# Substitutions in a minibinder against a MerR family regulator

The target is a MerR family transcriptional regulator from Actinomycetes.

Target sequence: MRIGELAQRAGTSTRSLRYYEAQGLLPARRAANGHREYDESDLRLVQEIRSLLEIGFALEETRPFVECLRAGHASGDVCPASIEVYRRKLAELNAGIARLSEIRDRLAAQLETVSDLEGKRPCSR

Starting minibinder sequence: SPPLNEDEEDDFFFYAMDRIAAARRQGKLSPGELERLLAELRREFIAQGGDPDDEDFMAELRRQQ

Here is the predicted structure of the unmutated complex.
Amino acid sequence: MRIGELAQRAGTSTRSLRYYEAQGLLPARRAANGHREYDESDLRLVQEIRSLLEIGFALEETRPFVECLRAGHASGDVCPASIEVYRRKLAELNAGIARLSEIRDRLAAQLETVSDLEGKRPCSR
Amino acid sequence: SPPLNEDEEDDFFFYAMDRIAAARRQGKLSPGELERLLAELRREFIAQGGDPDDEDFMAELRRQQ
């Protein structure tokens, strides 16, 4: 298939596909007529990249999954390098949840303090 | 500035992607820092002749992050 069909089937732009080629995430292949040519394995690579971006991975983090698929595995997430990316992302998310929980707890405590002071206003006026 | 053609938009897209990736590698890209960088890149896009109403260009750039 050509780059236009690949972009349409993957739900992305030809601009993004050219960037993936420049980054070495998508193989650069040419037919005898000089046009860029792609197959179903290339579609699977782009779909993997898009799925990982959608759940919050950076483009650079997709590389181990792409390499895992290019090595012939049925899924990009079965290789040790891909599993390590998952573990790192999960640790980052858990750290973010802990920070947000701390902020929420500080705000709740401040709100309780302000509400208690409001209830202790003198009744004499 | 004259309007950007498709090749010039692609060149700016590559530049923008590389700039964001470089900032991320340096550890300089919290979610708030990313939004500030995207706002700066939008201003540069417009200053070079990018369409200020081209939400698809900026949306595509965001989808890569």

Every structure and every statement about binding here comes from computation rather than experiment.

## Trial 1: M17E

What happens when M17, in the binder's first helix, becomes glutamate? The modelled interaction gets much weaker. Methionine rests against target Y19, whereas the variant has no reliable placement on the target. A charged carboxylate is probably a poor partner for that aromatic ring.

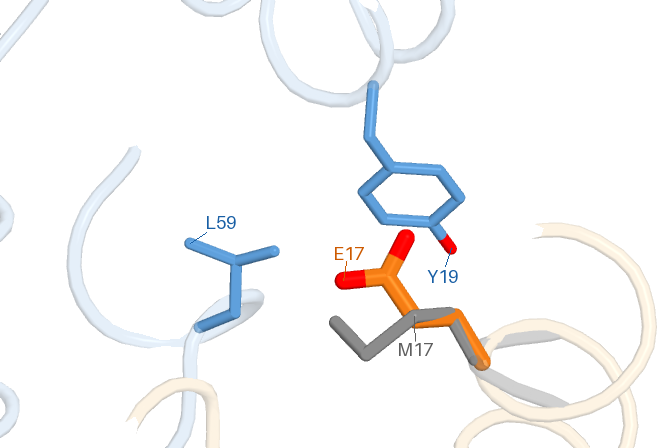
M17E is overlaid on the earlier pose near target Y19 and L59, with the old side chain gray, the new one orange and target residues blue. These views use one predicted model apiece and draw its polar contacts as dashes; the description keeps to bonds found in a majority of the models.

## Trial 2: R19E

How does reversing the charge of binder R19, in the same helix, turn out? It is predicted to diminish binding sharply, leaving the docking uncertain. This arginine has no lasting contact with the target, so contacts do not explain the loss.

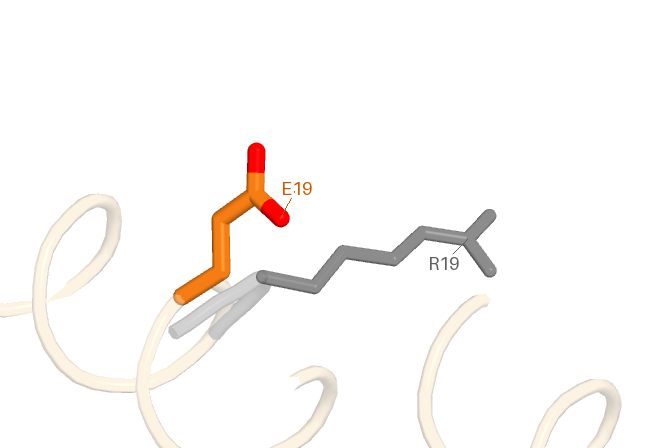
R19E is overlaid on the earlier pose, with no target residue near enough to draw.

## Trial 3: E60S

Can serine stand in for E60 in the binder's third helix? The calculation strongly disfavors it. Glutamate hydrogen-bonds to target S16, and the variant finds no dependable binding position. Serine is also polar but may be too short to span the gap.

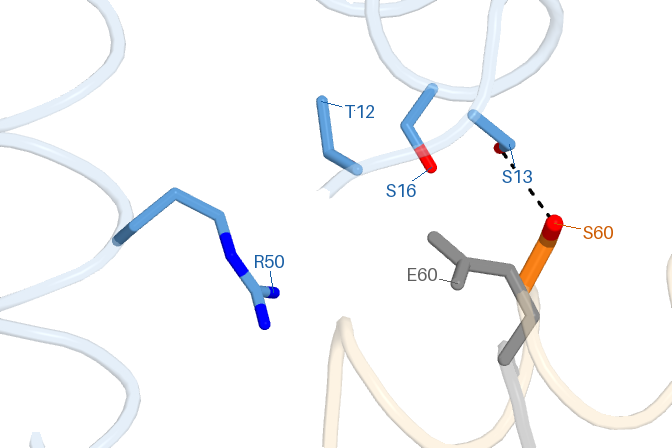
E60S is shown with target T12, S13, S16 and R50.

## Trial 4: M17F

What does phenylalanine do at binder position 17? It is expected to hurt greatly. Methionine's contact with target Y19 gives way to an unsettled complex. Since glutamate also fares badly, the site may need a side chain that is both nonpolar and flexible.

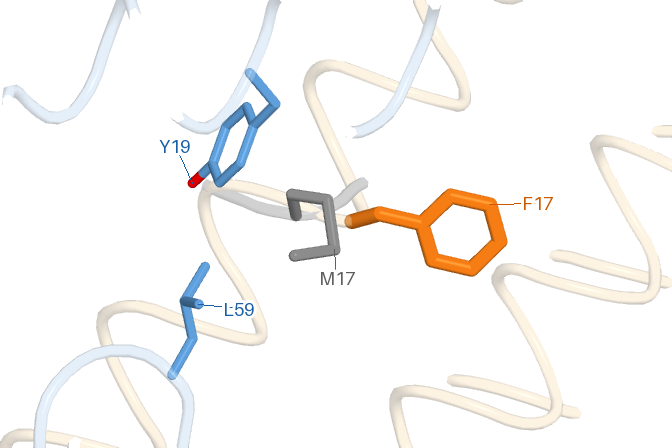
M17F is overlaid on the earlier pose beside target Y19 and L59.

## Trial 5: D54N

Does neutralizing D54, in a binder loop, matter? The modelled interaction gets stronger, and this variant becomes the incumbent. Neither aspartate nor asparagine touches the target consistently. Elsewhere, binder R63 is no longer close to the similarly positive target R50, which might ease repulsion, although the cause of the gain is uncertain.

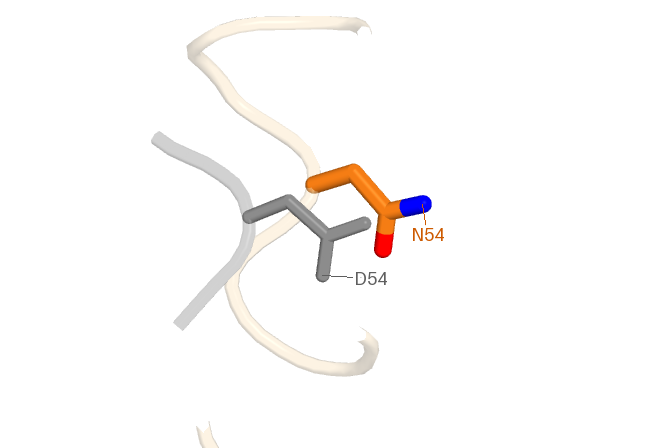
D54N is shown with no target residue in drawing range.

## Trial 6: E6I

With D54N in place, what follows from isoleucine at binder E6, early in the first helix? The substitution is predicted to diminish binding greatly, and the model cannot place the variant with confidence. E6 makes no persistent target contact, so no lost interaction accounts for this.

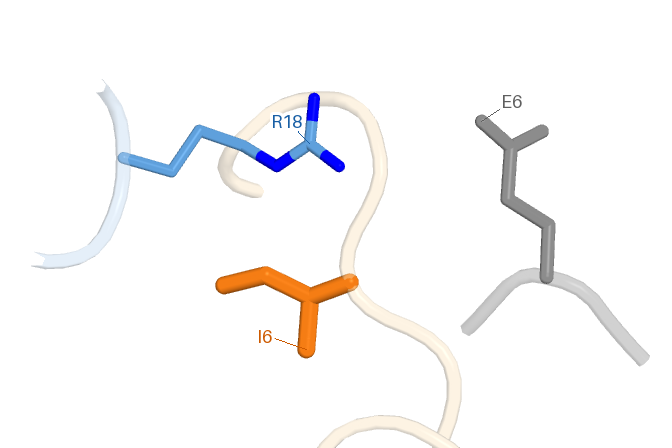
E6I is overlaid on the earlier pose near target R18.

## Trial 7: E60S

How does serine at binder position 60 fare on the D54N background? Again, the modelled interaction gets far weaker. In this incumbent, E60 hydrogen-bonds to target S13 and lies against target R15, forming a salt bridge with it. The serine variant has no trustworthy docking, consistent with a need for greater reach.

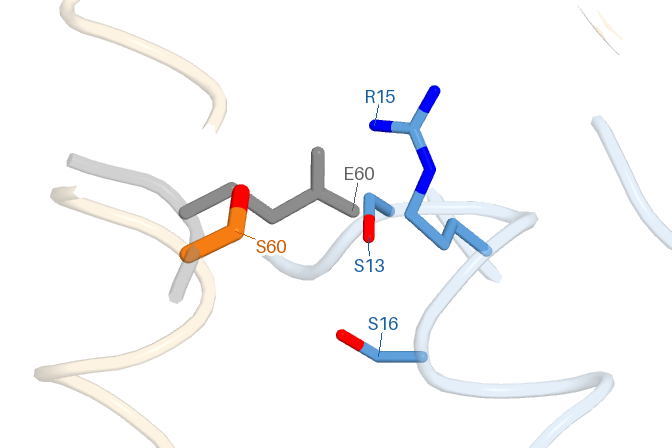
E60S is shown with target S13, R15 and S16.

## Trial 8: D18Y

What is the effect of tyrosine at D18 in the binder's first helix? It is expected to hurt badly. Aspartate accepts a hydrogen bond from target Y19, while the variant's position is unresolved. A bulky ring probably cannot reproduce the geometry of that short polar link.

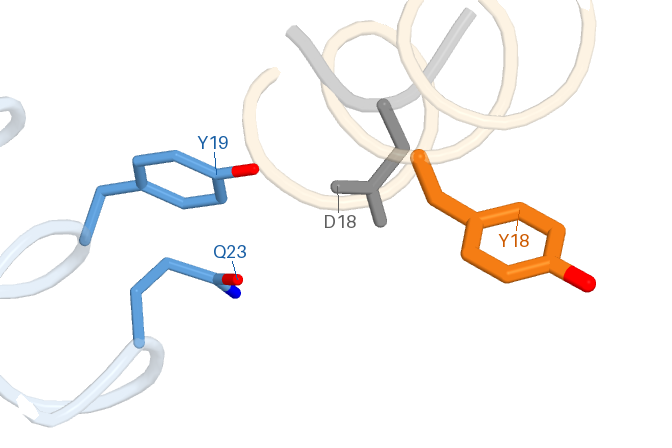
D18Y is shown with target Y19 and Q23.

## Trial 9: F14Y

What comes of adding a hydroxyl to binder F14, in the first helix? The calculation heavily disfavors it. Phenylalanine nestles against target R18 and Y19, but tyrosine yields no convincing complex. The hydroxyl may crowd the site or become buried without a partner.

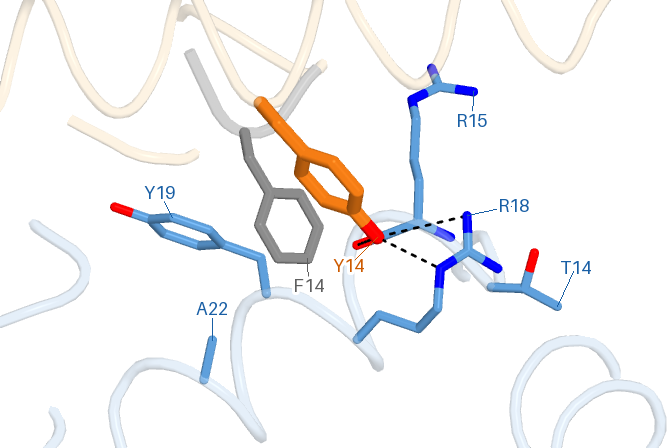
F14Y is shown with target T14, R15, R18, Y19 and A22.

## Trial 10: F13I

Can isoleucine do the job of the neighboring binder F13? It is predicted to diminish binding severely. The phenyl ring lies against target R15, and without it the docking becomes unreliable. An aromatic face suits arginine's flat, charged end, which a branched aliphatic chain probably cannot match.

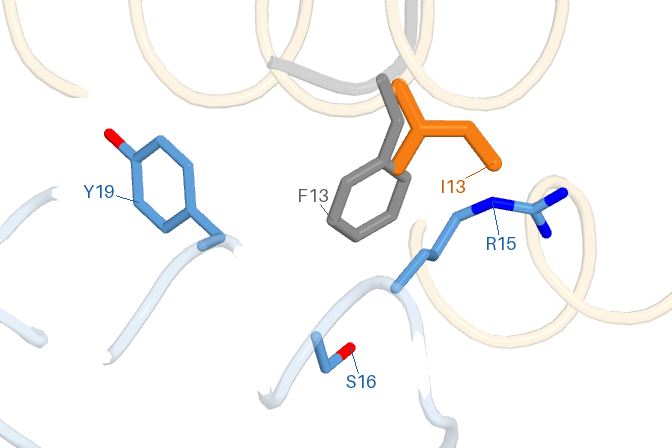
F13I is overlaid on the earlier pose beside target R15, S16 and Y19.

## Trial 11: Q64F

How does phenylalanine perform at Q64, near the end of the binder's third helix? The modelled interaction gets much weaker. Glutamine hydrogen-bonds to target S16 and Y20 and sits against the Y20 side chain, whereas the variant has no settled placement. Phenylalanine offers nonpolar surface but lacks the amide these hydroxyls seem to need.

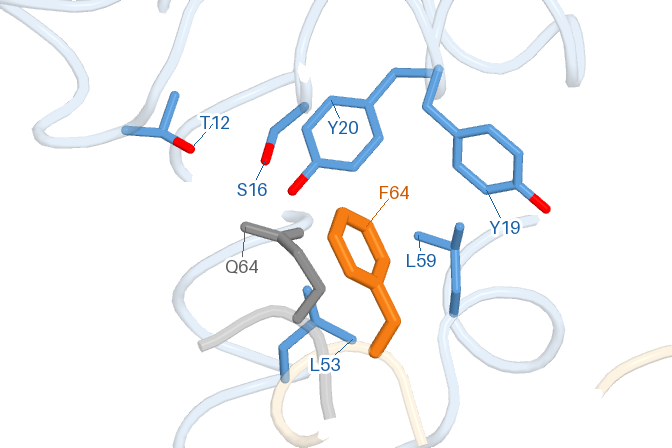
Q64F is shown with target T12, S16, Y19, Y20, L53 and L59.

## Trial 12: F14W

What about tryptophan at binder position 14? It is expected to hurt considerably. Phenylalanine's fit against target R18 and Y19 is replaced by an uncertain docking. Together with the tyrosine result, this suggests little room for a larger or more polar ring.

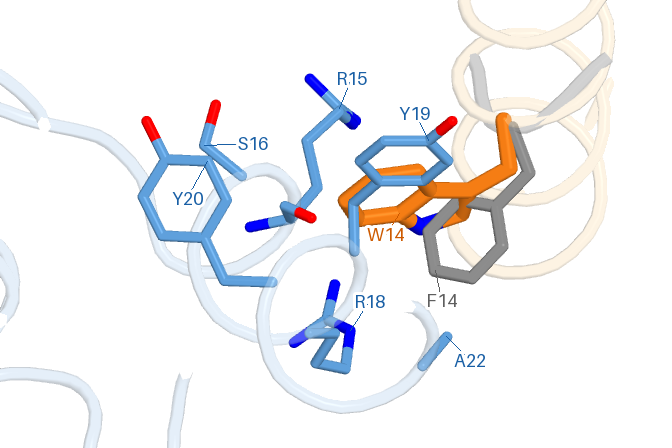
F14W is overlaid on the earlier pose among target R15, S16, R18, Y19, Y20 and A22.

## Trial 13: D18E

What does lengthening binder D18 by one methylene do? The calculation disfavors it, though less than tyrosine. Glutamate keeps the hydrogen bond to target Y19 and adds one to target Q23. The extra bond does not bring a better prediction, perhaps because the longer chain is strained or loses more freedom on binding.

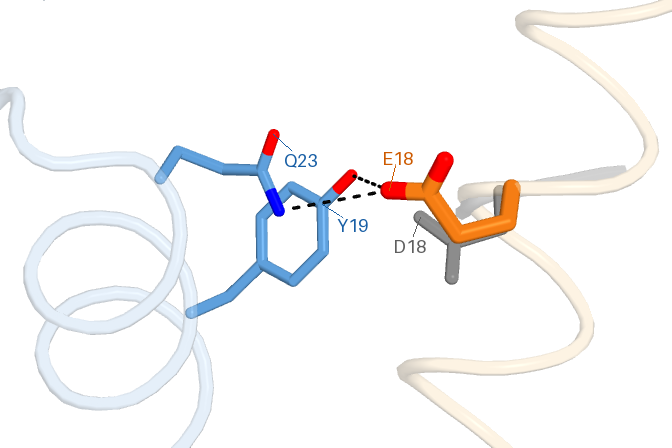
D18E is shown with target Y19 and Q23.

## Trial 14: A23L

Does leucine at A23, in the binder's first helix, make a difference? It is predicted to boost binding and joins D54N in the incumbent. Neither side chain maintains contact with the target. Leucine might steady the binder's own fold, but the interface contacts offer no explanation.

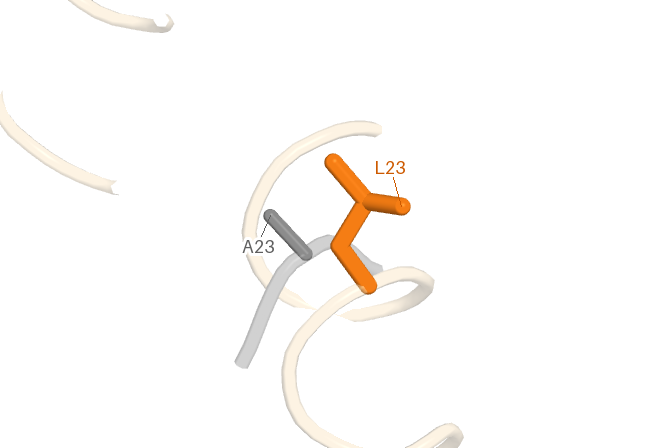
A23L is shown with no target residue close enough to include.

## Trial 15: Q64L

How does leucine fare at binder position 64? The modelled interaction gets far weaker. Glutamine's hydrogen bonds to target S16 and Y20 are impossible for leucine, and no reliable complex emerges. Leucine is close to glutamine in size, so lost polarity is a likelier cause than bulk.

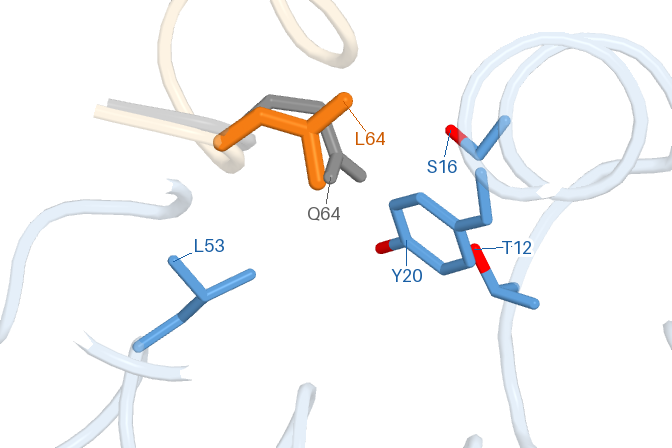
Q64L is shown with target T12, S16, Y20 and L53.

## Trial 16: E60Q

What happens when binder E60 trades its carboxylate for an amide? Predicted binding is about unchanged, and the incumbent keeps glutamate. E60 hydrogen-bonds to target S13 and S16 and lies against target R15 in a salt bridge. Glutamine instead touches S13 and hydrogen-bonds to R15. Set beside serine, this implies that length and polarity matter more than charge.

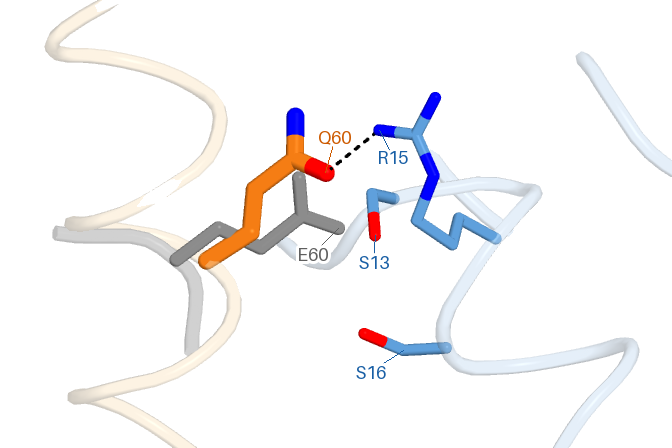
E60Q is shown with target S13, R15 and S16.

## Trial 17: Q64N

What results from shortening binder Q64 to asparagine? The substitution is expected to help, and it enters the incumbent. Asparagine preserves the hydrogen bonds to target S16 and Y20, possibly with better geometry or less flexibility to give up. The gain comes even though binder R63 is once more near target R50.

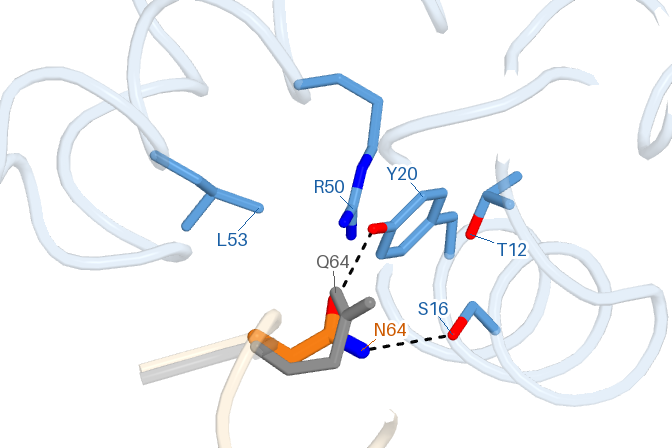
Q64N is shown with target T12, S16, Y20, R50 and L53.

## Trial 18: R63D

What does reversing the charge of R63, in the binder's third helix, do? The modelled interaction stays about the same, so arginine remains. A backbone hydrogen bond with target R50 replaces the close approach of like charges. Binder F13 also gains contact with target Y19, while binder E60 loses its hydrogen bond to target S16. These shifts may offset one another.

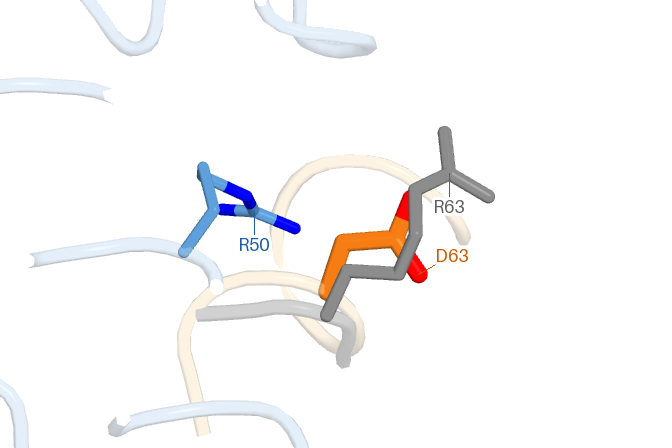
R63D is shown with target R50.

## What this target wants from a binder

The best design overall carries A23L + D54N + Q64N. The calculation favors it far above the starting design and models its interface with confidence.

Final sequence: SPPLNEDEEDDFFFYAMDRIAALRRQGKLSPGELERLLAELRREFIAQGGDPDNEDFMAELRRNQ

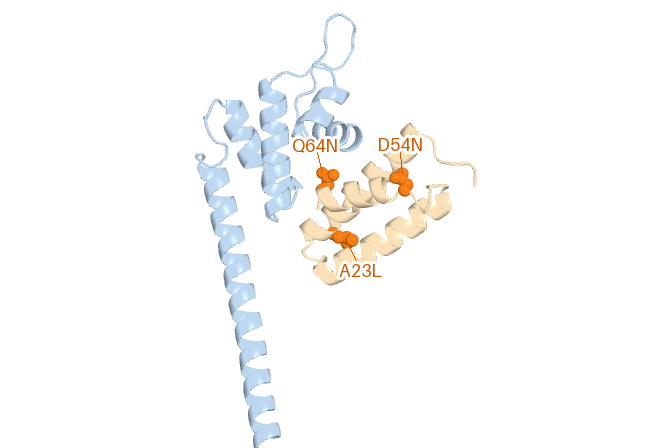
The whole final complex is shown with the target pale blue, the binder pale orange and the side chains that differ from the start as orange spheres.

The predictions favor acidic and aromatic partners for target R15 and R18. Binder E9 and D10 form salt bridges with R15, and D10 also with R18, while binder F13 and F57 lie against R15. Of these binder positions, only 13 is tested, and it prefers phenylalanine to isoleucine.

Around target Y19, the favored side chains are closely specified: phenylalanine at binder position 14, which also touches target R18 and A22, flexible methionine at 17, and short aspartate at 18 for the hydrogen bond.

The hydroxyls of target S13, S16 and Y20 call for polar partners of suitable length. The predictions favor glutamate or glutamine at binder position 60 and an amide, preferably asparagine, at 64. Away from the contact surface, they favor binder L23 and N54 for reasons that remain unclear.

Substitutions to avoid, by these calculations, are larger rings at binder position 14, glutamate or phenylalanine at 17, longer side chains at 18, serine at 60 and nonpolar residues at 64. Binder E6 and R19 are also best retained, since the substitutions tried there are predicted to be very costly even though neither residue holds a lasting contact with the target.